Student: The target is a cadherin domain-containing protein from Salmoninae: MEGSLLLLCLVSLFAGAQSQNQIPSITTSYAQIKEDTPINEFAFQIETFDPDPVPDPLTYMITGPKAIYFNCDANTGRVTIRTPLERDDDDKGVFSIGVVVSDADYTVSKDIQIIVIDANDNQPIFENTPYNVNVEENTALDTVLFQAYAKDVDAGLAAVVKYSIDEASPSNGLNHFAINENNGDVKLIQKLNFTSLSTFYRLKITATDGGGPVYNEPDPLCFCRYSNRLYF

The starting binder is a nanobody: QVQLQESGGGLVQAGGSLRLSCAASGSTSSIFMMGWYRQAPGKEREQVAGIILDEMKKYADSVKGRFTISRDNDTVYLQMNSLKPEDTAVYYCAANLNRYLIRYSEPDYWGQGTQVTVSS

Backbone model:
């Protein structure tokens, strides 16, 4: 009787320590925005990852001198254009803004890059970047891990976009992952081994427009990370 | 490198109001977040309110609707209305520098504290 009660107290204390609120992370590192994007139009989504099973509500803010170009919805992290963007305003079409995300216990913040794209460039633009995924080492082959999606901003129709994985780091990642050229599904094609191969991969995914002259493709960074069985 | 000095504490009747001030001095240009904490006798110190830059405000549930935090440059204020005897505590100003992660339980700097006593 008493030993069972003592065991329940120890288990409860131990379980309580393991269930503490986890720190949210900001997964957005950059955003590409066409220079002719209208005022009030969507610019980018602040993407976050919270490892808690029932995550706390997040509050969003943008900061810094260049934040005046945007409006940020504090409840959703949806960012829209407030002031027209021009490549010449910032010399090279690249500038930084601060992103702040808060929950009940923590605030995290980092700078992200804004890349202003020439309005005459018809290259597809990736949406919902970066594609950060946690993948279990024993994930079944042919499992779709994530879907890359790029949109032709000039088309009123569904864009015809072709996808490829051009590079991986470490390079053996080209053996483990495949992308469906038509819909952007990235799937596992060879078993992962974090002890003998790698615990992470970075994939360079390219989207090309099928309708015009040969393009130099945009090179957004994609991160594919292993889920470790010791993640807690 | 940052020093914080509270003022505005004192004795007040239940239902009354007080306004606390905290002036930061020293290397203040890197202060990202400021806030107010309190510690009642026999209890642990708790966050009452926080402000990031001068924009994003946060409150403990026990003070929402009664307390208002605000910031003007290197000075943070706490307007305390509808005070209750349960609000009796030493109130501390706190500050955090700009960095990737801020833990609300571990501010970078503390003030010396100011006593607030609410009589019934």
């Amino acid at each position: 009787m008493e030993g069972s009660l003592l065991l329940l107290c120890l288990v409860s204390l131990f379980a309580g320590a393991q269930s503490q609120n986890q720190i949210p992370s900001i997964t957005t590192s950059y955003a590409q925005i066409k220079e002719d994007t209208p005022i009030n139009e969507f610019a980018f989504q602040i993407e976050t990852f919270d490892p808690d099973p029932v995550p706390d509500p997040l509050t969003y803010m943008i900061t810094g001198p260049k934040a005046i170009y945007f409006n940020c919805d504090a409840n959703t992290g949806r960012v829209t254009i407030r002031t027209p963007l021009e490549r010449d305003d910032d010399d090279k079409g690249v500038f930084s803004i601060g992103v702040v995300v808060s929950d009940a216990d923590y605030t995290v913040s980092k700078d992200i890059q804004i890349i202003v794209i020439d309005a005459n460039d018809n290259q597809p633009i990736f949406e919902n970047t970066p594609y950060n995924v946690n993948v279990e080492e024993n994930t079944a082959l042919d499992t779709v891990l994530f879907q890359a999606y790029a949109k032709d901003v000039d088309a009123g129709l569904a864009a015809v976009v072709k996808y490829s994985i051009d590079e991986a780091s470490p390079s053996n990642g080209l053996n483990h992952f495949a992308i469906n050229e038509n819909n952007g599904d990235v799937k596992l094609i060879q078993k992962l081994n974090f002890t003998s191969l790698s615990t992470f991969y970075r994939l360079k995914i390219t989207a090309t427009d099928g309708g015009g002259p040969v393009y130099n493709e945009p090179d957004p960074l994609c991160f594919c990370r292993y889920s470790n069985r010791l993640y807690f | 490198q940052v020093q914080l000095q509270e003022s505005g504490g004192g004795l007040v009747q239940a239902g009354g109001s007080l306004r606390l001030s905290c002036a930061a001095s020293g290397s203040t240009s890197s202060i990202f977040m400021m806030g107010w904490y309190r510690q009642a006798p026999g209890k642990e110190r708790e966050q009452v309110a926080g402000i990031i830059l001068d924009e994003m405000k946060k409150y403990a549930d026990s003070v929402k609707g009664r307390f208002t935090i605000s910031r003007d440059n290197d000075t943070v204020y706490l307007q305390m209305n509808s005070l209750k005897p349960e609000d009796t505590a030493v109130y501390y100003c706190a500050a955090n520098l700009n960095r990737y992660l801020i833990r609300y339980s571990e501010p970078d700097y503390w003030g010396q504290g100011t006593q607030v006593t609410v009589s019934s």

Where do they meet?

Tutor: The binder's CDR3 loop pairs backbone to backbone with the target stretch from Asp105 to Ser109. CDR2 lies against target Thr59 to Thr63, and CDR1 touches target Val100. Numbering is sequential along each chain, not by an antibody scheme. All structures here are predictions, and each verdict on binding is computed from their interfaces rather than measured.

Student: The first trial is Y104S. Binder Tyr104 rests against target Ala104 to Tyr106, pairs with Asp105's backbone and hydrogen-bonds to Thr107. What happens?

Tutor: Computed binding goes up, so this becomes the template, the best design so far. Ser104 keeps the pairing and hydrogen-bonds to the backbone of target Ala104 and Asp105, while binder Lys58 shifts its bonding to target Ser102 and Asp103. A small polar group probably suits this loop's exposed backbone.

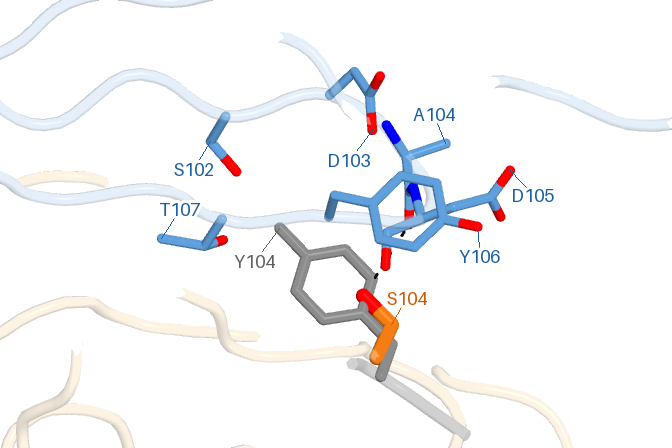
Y104S, with the old side chain gray, the new one orange and target Ser102 to Thr107 blue. Each close-up shows one of several predicted models, with close polar atoms joined by dashes; the text counts only contacts that most of the models share.

Student: What about I52V/I102V? Binder Ile52 touches target Met61, and binder Ile102 pairs with target Thr107's backbone.

Tutor: Predicted affinity is higher, and both edits join the template. The valines preserve those contacts. Binder Met56 gains target Val100 and Ser102, although binder Tyr100 loses its pairing with target Ser109. Shorter side chains may let the surfaces settle together, but neither edit can be credited alone.

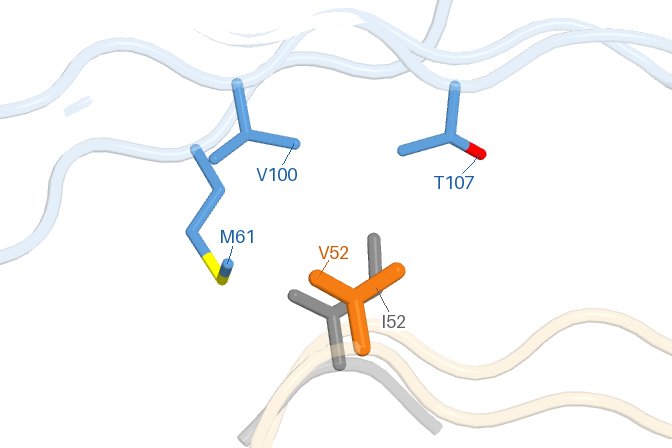
I52V beside target Met61, Val100 and Thr107.

Student: And F32W/S104H? Binder Phe32 touches target Val100 and Thr107, while Ser104 bonds to the target loop's backbone.

Tutor: Computed binding goes up, and both are carried forward. Trp32 keeps target Val100. His104 lies against target Ala104 to Tyr106, pairs with Asp105 and hydrogen-bonds to Ala104 and Thr107. Binder Tyr100 also regains its pairing. Histidine may combine a ring's packing with serine-like bonding, though tryptophan could contribute too.

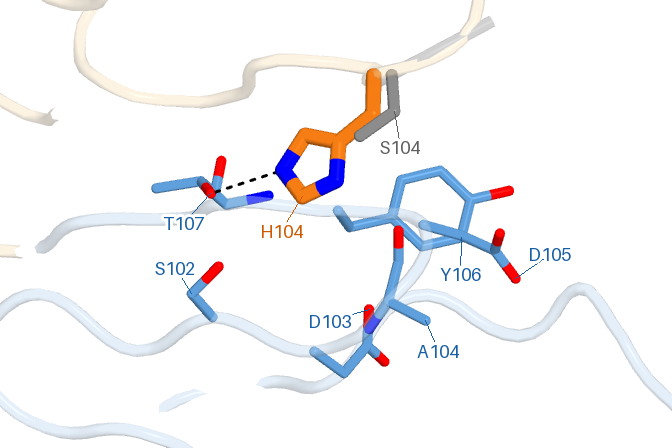
S104H beside target Ser102 to Thr107.

Student: In E55L/V102H, binder Glu55 starts against target Met61, and Val102 is paired with target Thr107. How does it fare?

Tutor: Predicted affinity is much lower, so the template stays. Both contacts survive, and the contacts don't explain the drop. Histidine may fit the paired strand less well than valine, or losing glutamate's charge may matter.

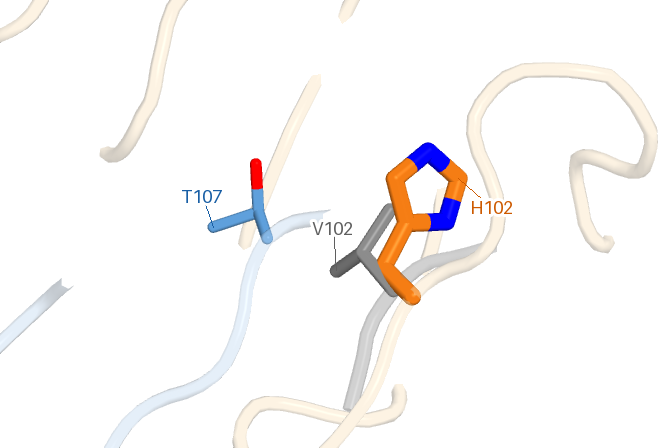
V102H beside target Thr107.

Student: What does Y100L/L101F do? Binder Tyr100 pairs with target Ser109, and Leu101 touches target Ile23.

Tutor: It sends computed binding sharply down. Both contacts remain and Phe101 adds target Tyr106, but binder Arg99 loses its salt bridge to target Asp111. The edits may shift this stretch of CDR3 enough to separate the charges.

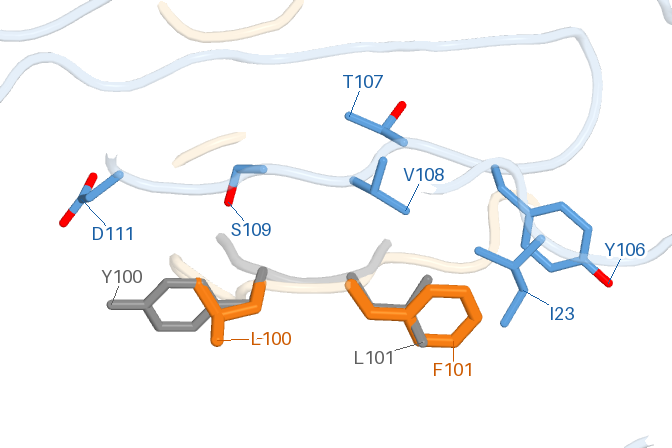
Y100L/L101F with target Ile23, Tyr106 to Ser109, and Asp111.

Student: M33L changes binder Met33, which only grazes target Thr107. What follows?

Tutor: Predicted affinity is essentially unchanged, and the template keeps methionine. Leu33 sits more fully against target Thr107, and binder Lys58 gains a hydrogen bond to target Thr59, apparently with little net benefit.

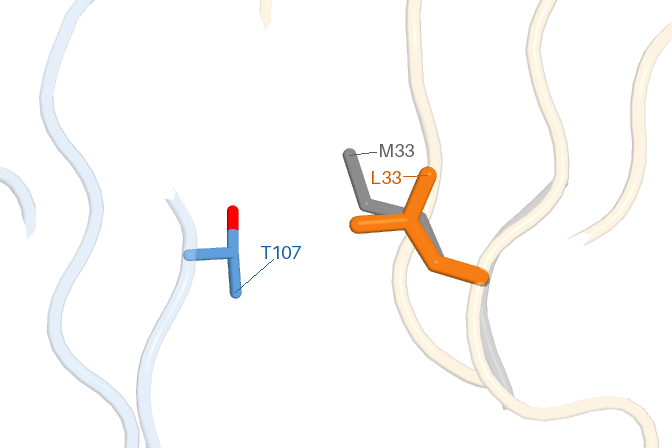
M33L beside target Thr107.

Student: How about R99G/L101Y? Binder Arg99 has that salt bridge, and its backbone bonds to target Ser109. Leu101 touches target Ile23.

Tutor: Computed binding goes down a long way. Gly99 keeps the backbone bond but cannot form the salt bridge, while Tyr101 touches target Ile23 and Val108. The missing charge and glycine's flexibility are plausible causes, though the larger ring may share the blame.

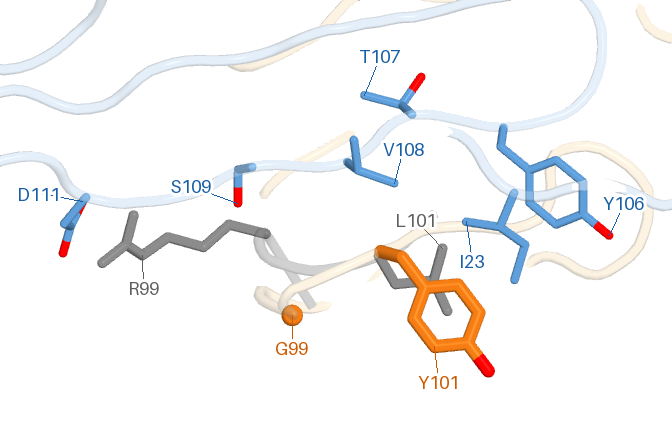
R99G/L101Y with target Ile23, Tyr106 to Ser109, and Asp111.

Student: Next is K57P/H104Y. Binder Lys57 has no consistent target contact, while His104 holds target Ala104 to Thr107.

Tutor: Predicted affinity is far lower, and the binder cannot be placed reliably, leaving no new contacts to interpret. Proline might distort CDR2, or tyrosine might not fit where histidine does. This trial cannot separate them.

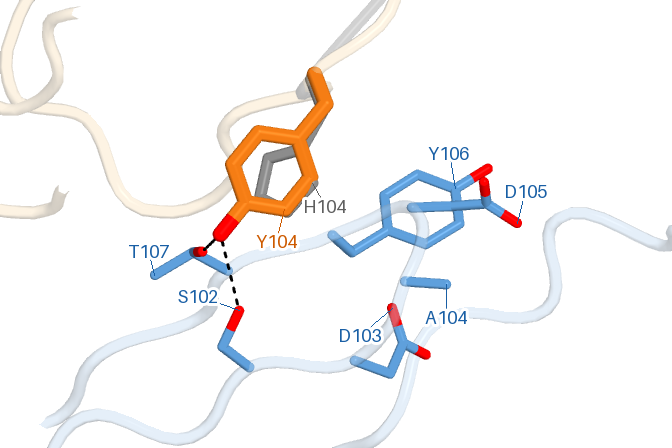
H104Y with target Ser102 to Thr107.

Student: And M56Y/K58R? Binder Met56 spans target Thr59, Tyr60, Met61 and Val100, and Lys58 rests on target Ser102.

Tutor: Computed binding goes down steeply. Tyr56 touches only target Met61 and Ser102, Arg58 bonds to target Asp103's backbone, and binder Val52 loses target Met61. A rigid ring probably follows this surface less well than flexible methionine, although arginine's part is unresolved.

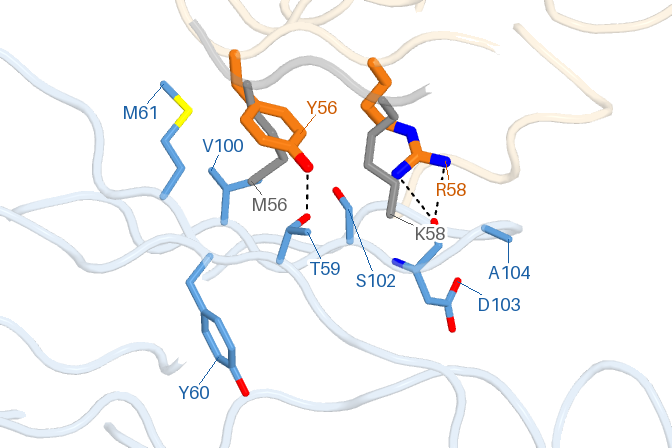
M56Y/K58R with target Thr59 to Met61, Val100, and Ser102 to Ala104.

Student: W32F/H104P changes binder Trp32, on target Val100, and His104, on the target loop. What is the result?

Tutor: Much lower predicted affinity, with no dependable bound arrangement. Proline lacks both a backbone NH and histidine's polar ring, so it could undo the bonding around target Asp105. The smaller ring at binder position 32 may also cost something.

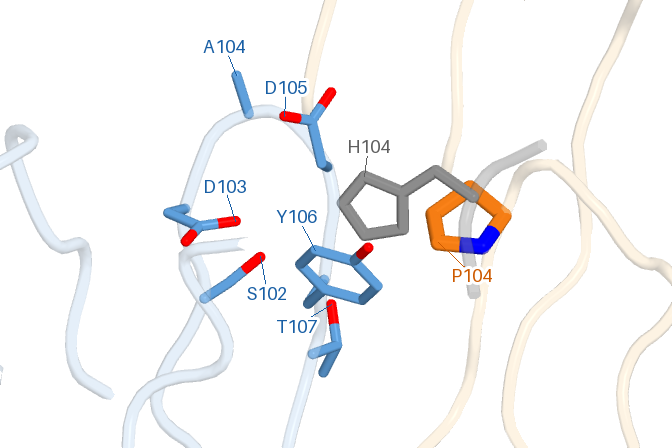
H104P with target Ser102 to Thr107.

Student: What of R99I/H104P? Binder Arg99 engages target Ser109 and Asp111, while His104 holds the other end of that stretch.

Tutor: Computed binding again goes far down, and the binder's position is uncertain. Isoleucine cannot make a salt bridge and proline cannot donate hydrogen bonds, so both ends may loosen together.

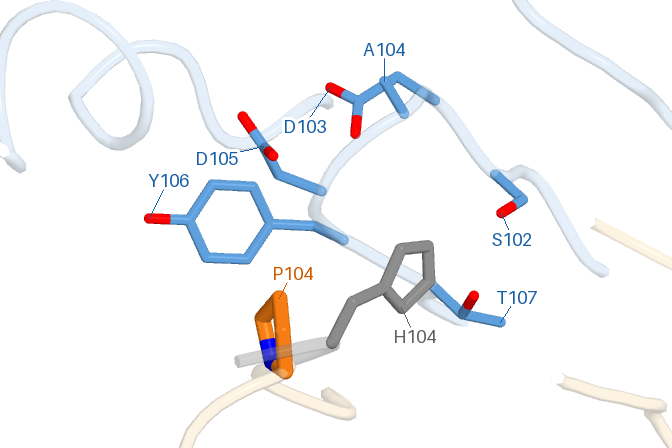
H104P beside target Ser102 to Thr107.

Student: Then M33L/M56F? Binder Met33 skims target Thr107, and Met56 covers target Thr59 to Met61 and Val100.

Tutor: Predicted affinity is much lower. Leu33 meets target Thr107, and Phe56 gains target Ser102 but loses Tyr60 and Val100. Binder Val52 and Leu53 also lose their packing. Since M33L alone is neutral, phenylalanine is the likelier cause, perhaps by propping CDR2 away from the strand.

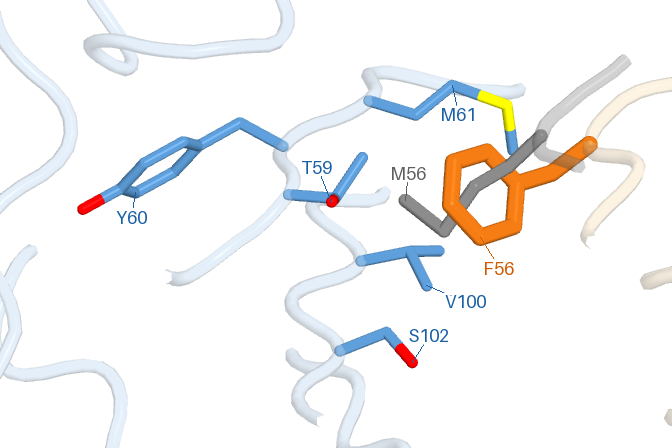
M56F with target Thr59 to Met61, Val100 and Ser102.

Student: What does H104Y do alone, replacing the histidine that holds target Ala104 to Thr107?

Tutor: Computed binding goes down sharply, and no trustworthy placement emerges, so this edit is damaging even without K57P. Yet tyrosine contacts this loop in the starting design. Its fit seems to depend on context, and the edits at binder positions 32, 52 and 102 may leave it less room.

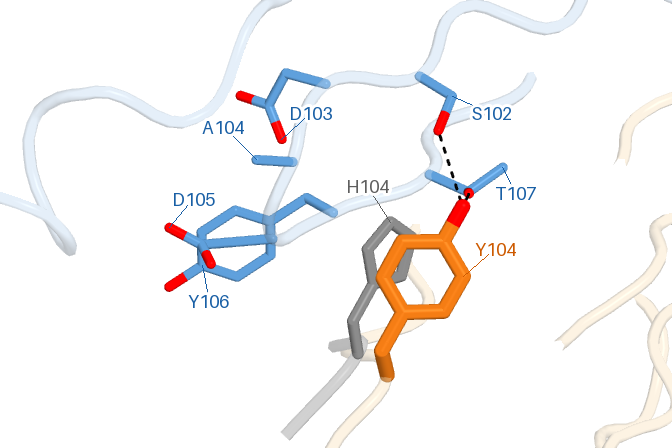
H104Y beside target Ser102 to Thr107.

Student: How does V102I/H104P fare? Binder Val102 and His104 pair with the backbones of target Thr107 and Asp105, respectively.

Tutor: Its predicted affinity is far lower. Ile102 keeps its pairing and adds packing against target Thr107. Pro104 touches target Asp105 and Tyr106, but histidine's hydrogen bonds are gone. That loss is the likely reason, consistent with the other H104P trials, though none isolates proline.

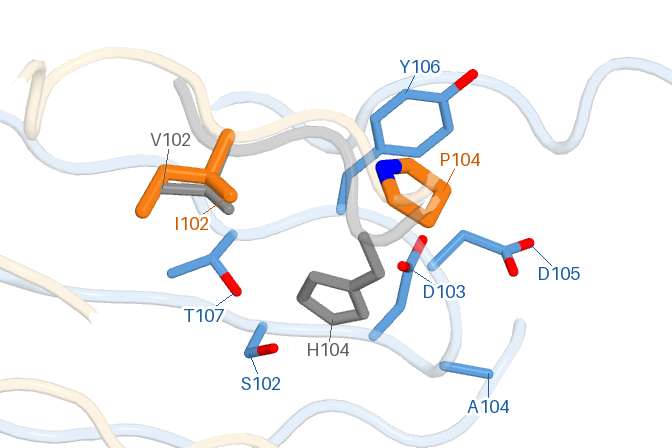
V102I/H104P with target Ser102 to Thr107.

Student: And W32Q/K58S? Binder Trp32 lies on target Val100, and Lys58 on target Ser102.

Tutor: Computed binding goes down greatly. Gln32 trades its packing for a hydrogen bond to target Ser109, Ser58 makes no lasting contact, and binder Arg99 loses target Ser109 and Asp111. The smaller polar residues probably leave too much surface uncovered, with effects reaching CDR3.

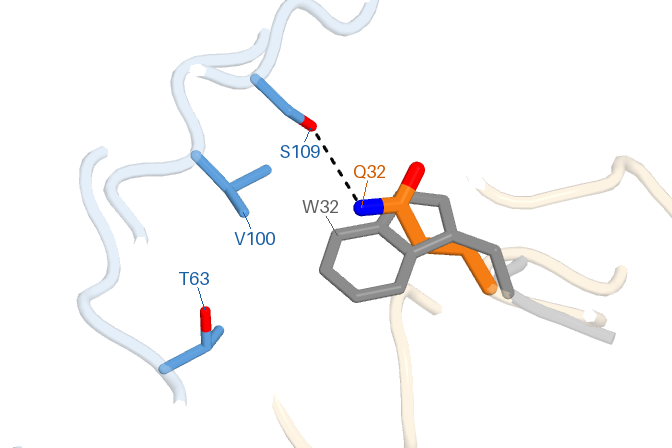
W32Q with target Thr63, Val100 and Ser109.

Student: What about R103K/H104N? Binder Arg103 lies against target Tyr106, beside His104's contacts with target Ala104 to Thr107.

Tutor: Predicted affinity comes out much lower. Lys103 still touches target Tyr106, and Asn104 keeps much of histidine's bonding while adding target Asp103's backbone. Packing against target Ala104 is lost, but the contacts do not clearly explain so large a drop.

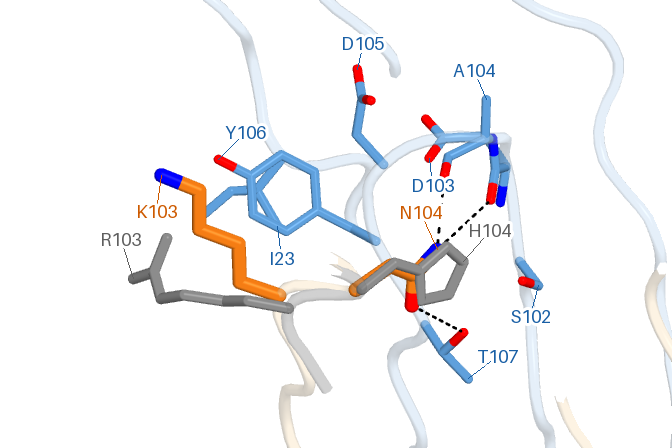
R103K/H104N with target Ile23 and Ser102 to Thr107.

Student: Which design is best overall?

Tutor: The template from the third trial, carrying F32W/I52V/I102V/Y104H, with predicted affinity far higher than at the start: QVQLQESGGGLVQAGGSLRLSCAASGSTSSIWMMGWYRQAPGKEREQVAGIVLDEMKKYADSVKGRFTISRDNDTVYLQMNSLKPEDTAVYYCAANLNRYLVRHSEPDYWGQGTQVTVSS

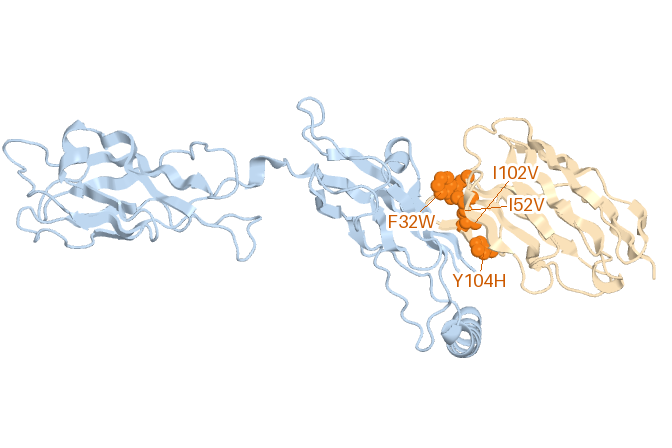
The final complex, with the target pale blue, the binder pale orange and the side chains of F32W/I52V/I102V/Y104H as orange spheres.

Student: So what does this target want from a binder?

Tutor: The predictions favor a CDR3 whose backbone at positions 100, 102 and 104 pairs with target Ser109, Thr107 and Asp105. At one end, a positive side chain, binder Arg99, meets target Asp111. At the other, they favor histidine at 104, a compact ring that both packs and hydrogen-bonds. Between them, binder Leu101 and Arg103 cover target Ile23 and Tyr106.

Over target Thr59 to Thr63 and Val100, they favor hydrophobic packing from the binder: an aromatic ring at 32, leucine at 53 and flexible methionine at 56. Small valines at 52 and 102 are favored as a pair.

They argue against proline at 104, tyrosine there in this template, aromatic rings at 56 or 101, removing the charge at 99, and small polar residues at 32 and 58 together. Most of those warnings come from paired edits, so individual blame is tentative. Preserving the backbone pairing, salt bridge and CDR2 packing appears to matter more than adding contacts.